# Designing a nanobody against a ketosteroid isomerase-like protein

The target, a ketosteroid isomerase-like protein from Actinoplanes: MERDLPDVIAEITAAFEAYERALVADDVEGILAFFAPAAVRFGIADQQIGIEEQARWRRAQGGLPPGRRLKDTIIQGYGESVAVVTTLFGYPGSDVLGRQSQTWVRLPEGWRIVTAHVSEPARQPT

The starting nanobody, numbered sequentially like the target: QVQLAETGGGLVQPGGARTLSCAASESVSSFLYIGWYRQAPGKPRELVAEIFRDGTTYYGDSLKGRFTISRDNAANTVNLQMNNLAPEDTALYYCNAVRFPNGRQNDYWGQGTQVTVSS

Computed backbone of the complex, before any changes:
């Protein structure tokens, strides 16, 4: 299985950049367009199975807090049809970094997220 | 080897205006985004403004309406127009750019330019 084919990396980089712009802008319909119909998303405190559940959840939520920044993003290609994006993310005034992973698949209509997971480190007792 | 250089800092009177400029050693349109952060003594670094490759802009909440970011492709600079400056705007201002060469995030930072609003 070929790793990190240049065309795959370029296409996923562009798609992920567009996804991040939509997310930061709270462009709900733009965000949803990047997900496959059956995509499963586990959020920090929520989950959605399929795009219909995700649409209902996102339309009911406010946008992200301001100042979201990505850290240590890695885009990996596996053959011609699968890619994985992992990143840390943070907000001003907090040392806590969230974690995000996405599996992307090349479908006839373009690259789509089929699984997304978002988490935060658990609080440590002192 | 991306290099970012800030200019335009200095001392300014309250209520004044100032434009910061960030010159890049590569095309300013080659980054996912490029923009400005600031850090006052004893404070965490905070987002001021950024401009995405497609021209979309984003501002920190406390700075909205007073600051404007723009990209000048001909001069190869990203500029921050700051209006109605107040003592709380005193900080070291940094240019920042991000891109994903070969699928890996690279962050680039300038050395910073000091803006001081006199009390």
């Amino acid at each position: 299985m070929e790793r990190d084919l240049p065309d795959v990396i370029a296409e996923i980089t562009a798609a992920f950049e567009a996804y991040e712009r939509a997310l930061v802008a709270d462009d709900v319909e733009g965000i949803l367009a990047f997900f496959a119909p059956a995509a499963v998303r586990f959020g920090i405190a929520d989950q959605q199975i399929g795009i219909e559940e995700q649409a209902r959840w996102r339309r009911a939520q406010g946008g992200l807090p301001p100042g979201r920044r990505l850290k240590d993003t890695i885009i990996q290609g596996y053959g011609e049809s699968v890619a994985v994006v992992t990143t840390l993310f943070g907000y001003p005034g907090s040392d806590v970094l969230g974690r995000q992973s996405q599996t992307w698949v090349r479908l006839p209509e373009g690259w789509r997220i089929v699984t997304a997971h978002v988490s935060e480190p658990a609080r440590q007792p002192t | 080897q991306v290099q970012l250089a800030e200019t335009g800092g200095g001392l300014v009177q309250p209520g004044g205006a100032r434009t910061l400029s960030c010159a890049a050693s590569e095309s300013v349109s080659s980054f996912l985004y490029i923009g400005w952060y600031r850090q006052a003594p004893g404070k965490p670094r905070e987002l001021v403004a950024e401009i995405f490759r497609d021209g979309t802009t984003y501002y920190g909440d406390s700075l909205k309406g007073r600051f404007t970011i723009s990209r000048d492709n001909a001069a190869n600079t990203v500029n921050l127009q700051m209006n109605n400056l107040a003592p709380e705007d005193t900080a070291l201002y940094y240019c920042n750019a991000v891109r994903f060469p070969n699928g890996r995030q690279n962050d680039y930072w300038g050395q910073g330019t000091q803006v001081t609003v006199s009390s």

All structures and binding outcomes here come from computation, and none from experiment.

## Hydrogen bonds and charges in CDR3 and CDR2

The first variant is G103S, in CDR3, where the glycine forms a backbone hydrogen bond with target I75. It ranks worse than the starting design. The model cannot place it reliably, so the cause is uncertain; this spot may need glycine's small size or backbone freedom.

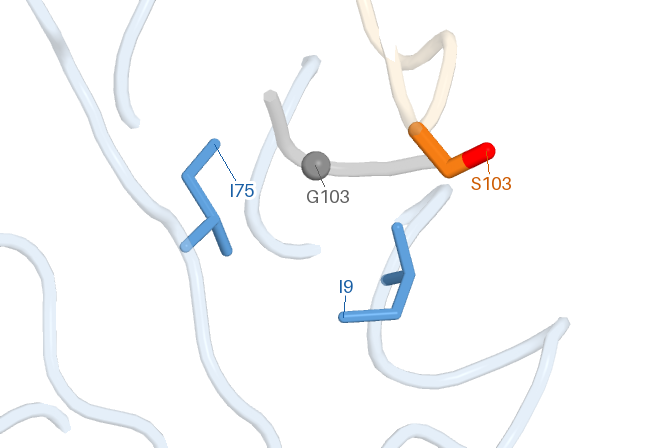
G103S laid onto the earlier pose near target I9 and I75, with the old side chain gray, the new one orange and target residues blue. Here and below, any dashes link polar atoms that lie close in one sampled model; the text follows the consensus of the predictions, so the two can differ.

D54N+N96Q changes two polar contacts: binder D54 forms a salt bridge with target R21, and binder N96 hydrogen-bonds to target R69. Predicted affinity falls. No dependable pose emerges, and either the lost charge or the longer amide could be responsible.

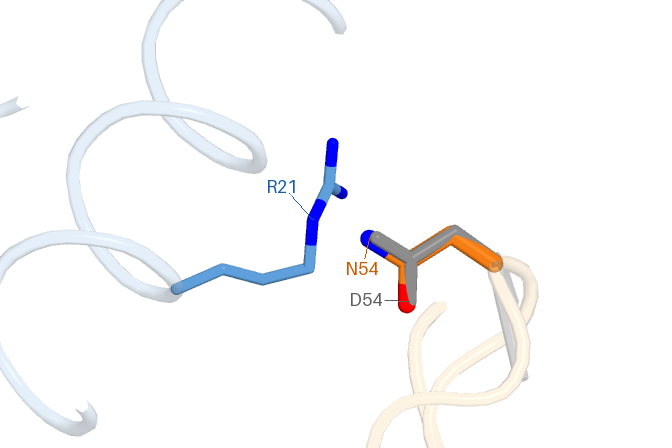
D54N laid onto the earlier pose beside target R21.

R104G removes a CDR3 side chain that rests against target I74. This is expected to hurt. The binding geometry is unresolved, though a second glycine next to binder G103 could make the loop too flexible.

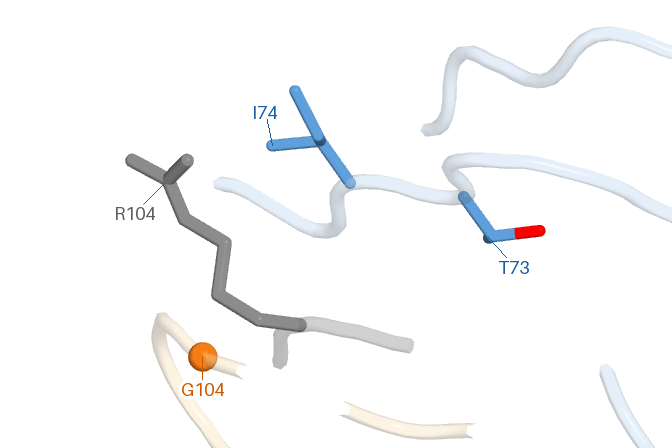
R104G laid onto the earlier pose near target T73 and I74.

## The helical face

In CDR2, Y58 touches target V24 and P66 and hydrogen-bonds to the backbone of target G67. Y58F ranks better and becomes the current lead. The ring now lies against target V24 and A25. Dropping the hydroxyl may spare a polar group an awkward position near this nonpolar patch.

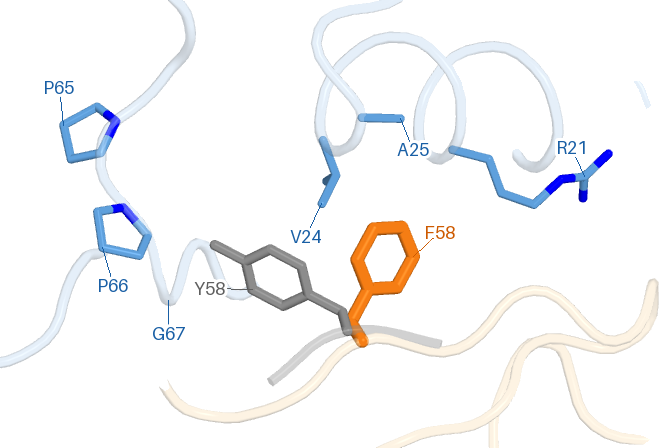
Y58F among target R21, V24, A25, P65, P66 and G67.

L32F enlarges a CDR1 residue that contacts target E17. Predicted affinity rises sharply, and the replacement is kept. The phenylalanine spans target E17, E20 and R21. Although these residues end in charges, their stems are hydrocarbon, and a broad ring probably covers them better than leucine does.

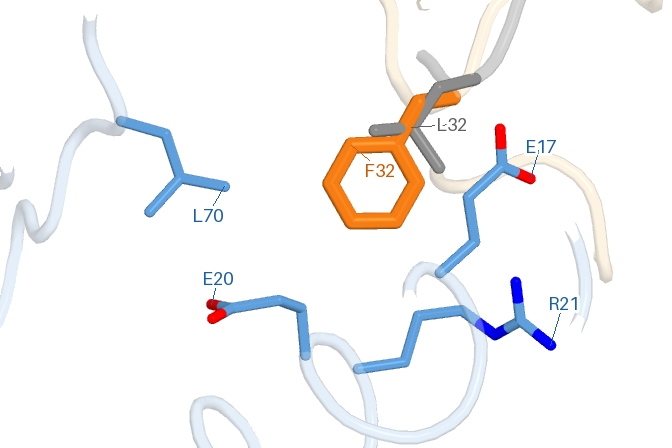
L32F with target E17, E20, R21 and L70.

F32P+G103E replaces that ring together with the glycine bonded to target I75. The variant ranks far worse than the current lead. Proline reaches only target E17, while the glutamate loses the backbone bond and merely grazes target D72. Neighboring contacts also rearrange. Reduced helix coverage and a disturbed CDR3 are both plausible causes.

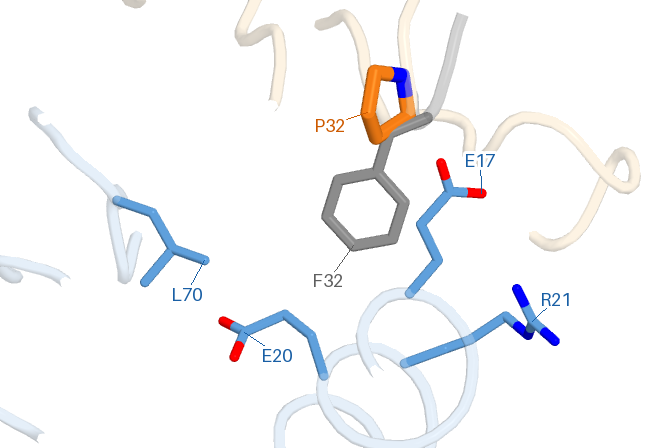
F32P with target E17, E20, R21 and L70.

D54R reverses the binder charge that pairs with target R21. Predicted affinity falls steeply. The model finds no convincing arrangement, but trading a salt bridge for two facing positive charges is a likely explanation.

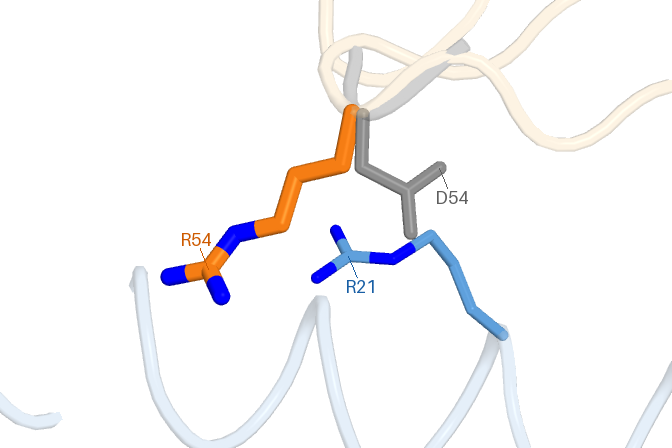
D54R laid onto the earlier pose beside target R21.

## CDR3 along the target strand

P101K+N106Y alters two CDR3 residues, neither in lasting contact with the target. The pair is expected to help, and both join the current lead. The new side chains make no consistent target contacts either, so the interface does not explain the gain. An effect on loop shape is possible.

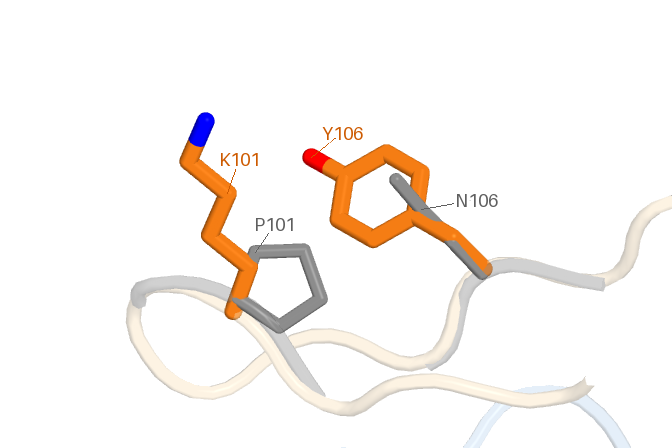
P101K and N106Y, with no target residue close enough to draw.

Binder Q105 lies along target L70, K71 and T73, and hydrogen-bonds to the backbone of target L70, D72 and T73 as well as to the T73 side chain. Q105A ranks worse. Alanine still touches target T73 and keeps the backbone-to-backbone bond, but the amide's network disappears. Binder Y33 and N96 also release target R69. Glutamine's reach and its ability to both donate and accept hydrogen bonds appear well suited to this exposed backbone.

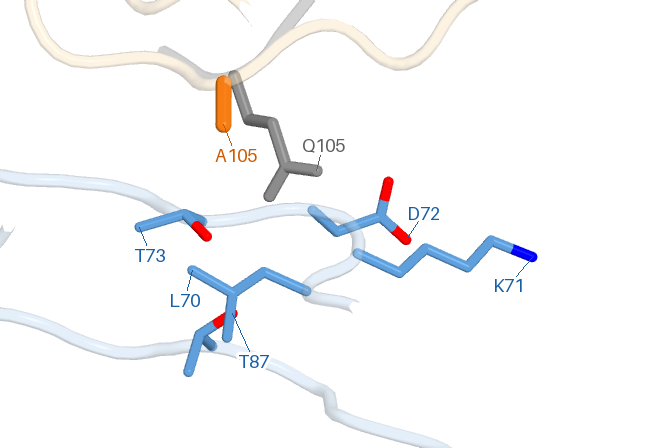
Q105A with target L70, K71, D72, T73 and T87.

## The helix and neighboring R69

F32N puts a small amide in place of the ring, which in the current lead covers target E17 and E20. This is expected to hurt badly. Asparagine touches and hydrogen-bonds to target E17 but leaves E20, and binder R53 loses its salt bridge to that same E17. A new hydrogen bond seems poor compensation for broad nonpolar coverage.

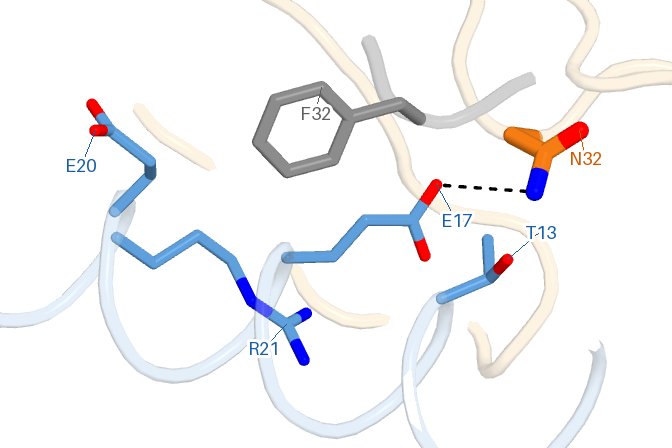
F32N with target T13, E17, E20 and R21.

F52W enlarges the CDR2 ring that sits against target R21. Predicted affinity is about unchanged, so phenylalanine stays. Tryptophan extends to target E20 and V24, while binder Y33 loses its hydrogen bond to target R69. The gains and the loss may cancel.

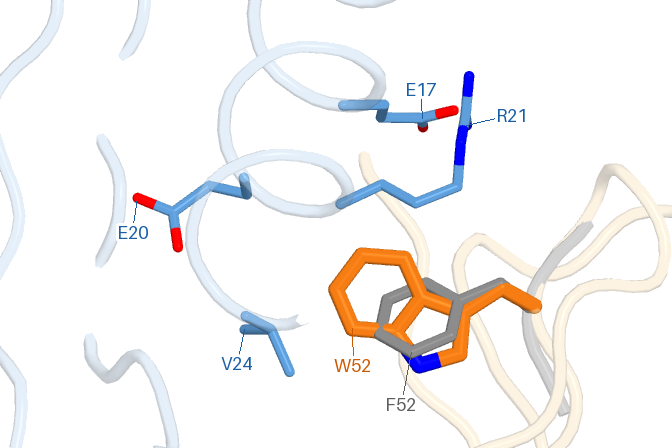
F52W with target E17, E20, R21 and V24.

N96S+V98Y pairs a change at an asparagine bonded to target R69 with one at a valine that has no regular target contact. The variant ranks better and becomes the current lead. Serine retains the hydrogen bond, and tyrosine settles against target R69 and L70. Binder F52 also reaches target V24, although binder Y33 and Y37 give up some contact with target R69. The added ring is a plausible source of the gain, but neither replacement is tested alone.

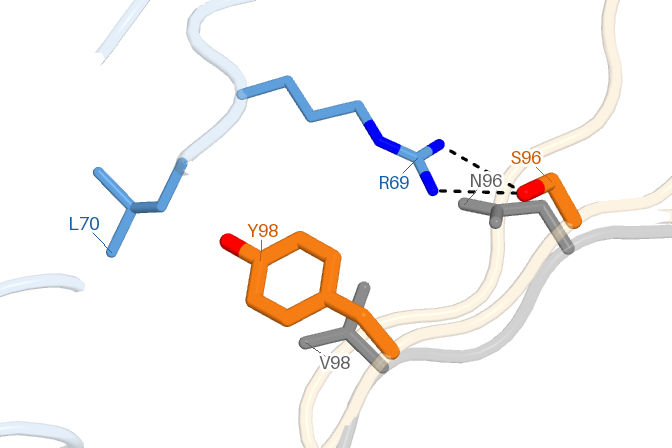
V98Y and N96S with target R69 and L70.

## Loop side chains on the strand and helix

R104V puts a short, branched side chain where arginine leans on target I74. It ranks about level with the current lead and is not adopted. Valine only brushes target T73, so the I74 contact seems dispensable. Given the glycine result, this position may matter more for holding the loop's shape.

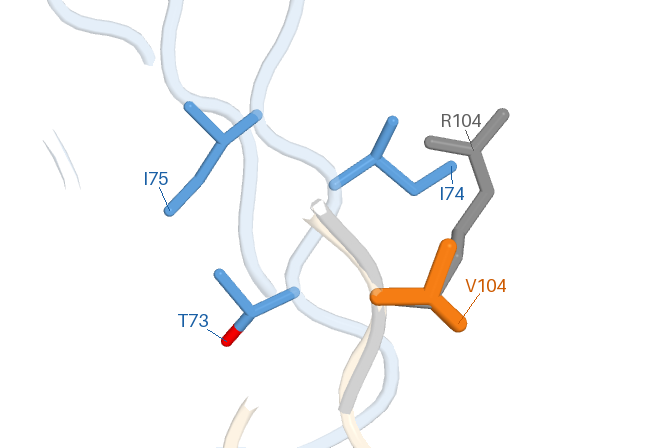
R104V with target T73, I74 and I75.

R53M+R104S replaces two binder arginines, the first paired with target E17 and the second touching target I74. Predicted affinity falls a long way. Neither new residue holds a target contact, the nanobody shifts, and binder F52 and D54 no longer rest on target R21. Since valine is tolerated at 104, suspicion falls on the lost salt bridge, though serine may contribute.

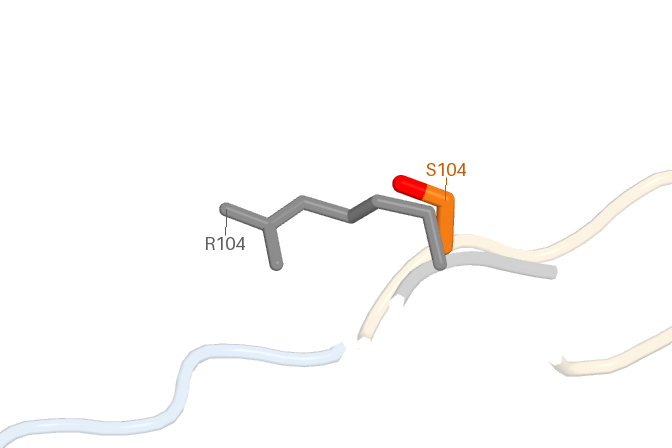
R104S with the old binder laid onto the new pose and no target residue close enough to draw.

F52Y adds a hydroxyl to the ring that now contacts target R21 and V24. The ranking hardly moves, and the current lead stands. Tyrosine touches the same residues, suggesting that this site accepts any of the three aromatics tried.

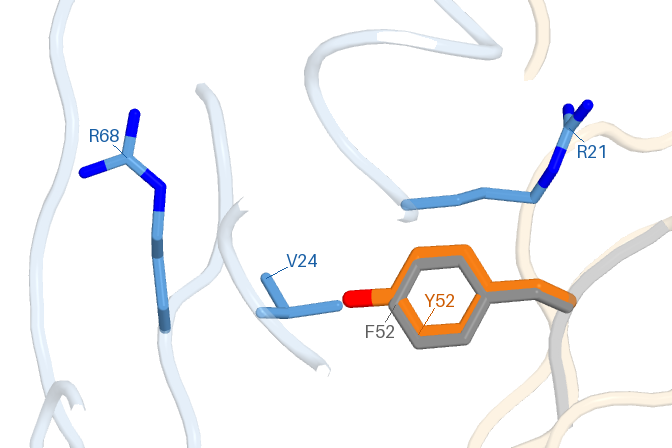
F52Y with target R21, V24 and R68.

F58G removes the ring lying against target V24 and A25. It is expected to make little difference, and phenylalanine is retained. Glycine has no persistent target contact, so the ring appears to contribute little here. The earlier gain from Y58F may owe more to losing the hydroxyl than to the new packing.

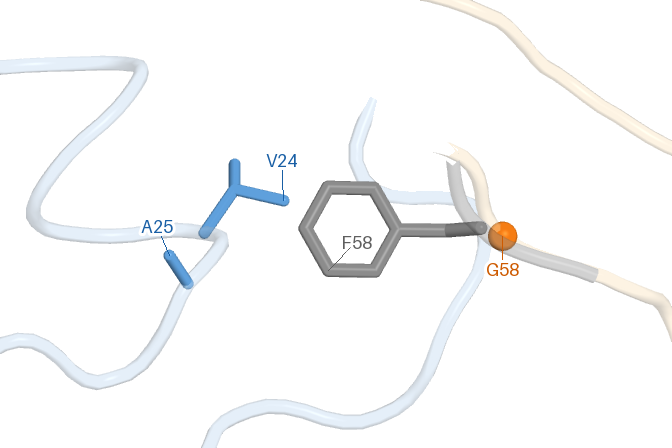
F58G with target V24 and A25.

D54L+F58V changes the aspartate paired with target R21 and the ring on target V24 and A25. The variant ranks much worse. Leucine touches target R21 but cannot form a salt bridge, and valine only skims target V24, P66 and G67. Because glycine is tolerated at 58, the missing charge is the likelier cause, in line with the other replacements at 54.

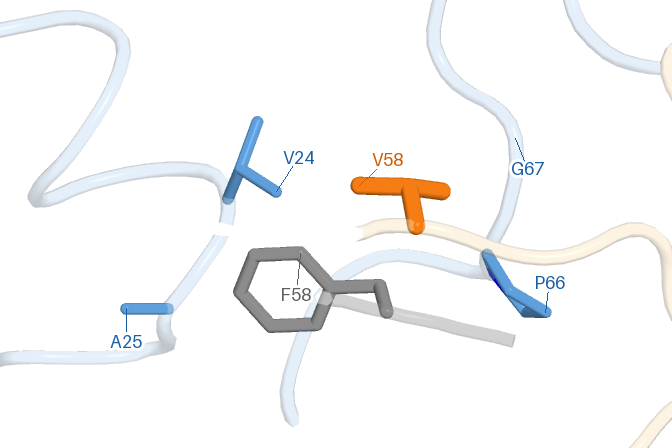
F58V with target V24, A25, P66 and G67.

F32H+R104N replaces the ring covering target E17 and E20 and the arginine beside target I74. Predicted affinity drops heavily. With no trustworthy pose, contacts offer no explanation. A smaller, more polar ring would fit the pattern of losses at 32, but the asparagine may share the blame.

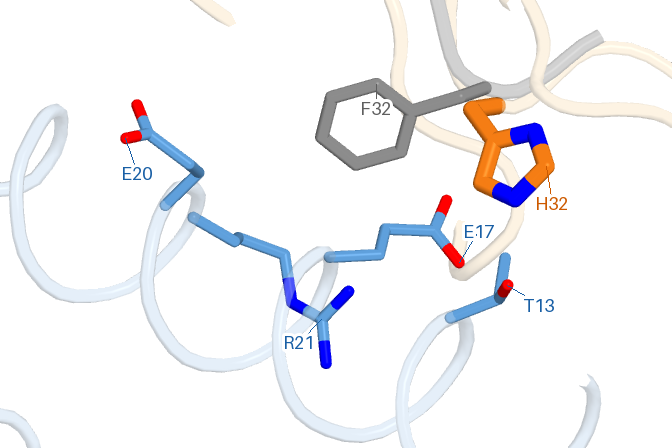
F32H with target T13, E17, E20 and R21.

## What this target wants from a binder

The best design carries L32F+Y58F+N96S+V98Y+P101K+N106Y. It ranks far better than the start, and its interface is predicted with confidence.

Its sequence is: QVQLAETGGGLVQPGGARTLSCAASESVSSFFYIGWYRQAPGKPRELVAEIFRDGTTFYGDSLKGRFTISRDNAANTVNLQMNNLAPEDTALYYCSAYRFKNGRQYDYWGQGTQVTVSS

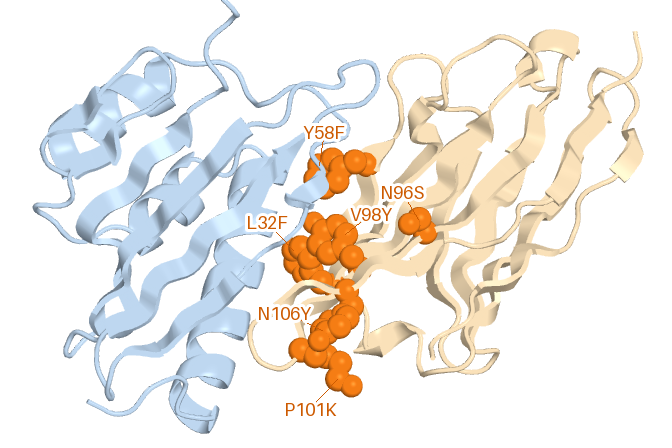
The final complex, with the target pale blue, the binder pale orange and side chains that differ from the start as orange spheres.

On the helix, the predictions favor a broad nonpolar ring at binder position 32, covering target E17 and E20, along with complementary charges: binder D54 for target R21 and, less directly tested, binder R53 for target E17. Any of the tested aromatics serves at binder position 52, while position 58 does about as well with glycine as with phenylalanine.

Along the strand, they favor binder G103 against target I75 and the long amide of binder Q105 against the backbone from target L70 to T73. Target R69 is held by hydrogen bonds from binder Y37 and S96, the rings of binder Y98 and W109, and a salt bridge from binder D107. Binder F100, never varied, links the target's helix to its T73. Binder S96 with Y98, and K101 with Y106, are supported only as pairs.

The predictions argue against small or polar residues at binder position 32, removing or reversing the charge at 54, adding a side chain at 103, glycine at 104, and shortening Q105 to alanine.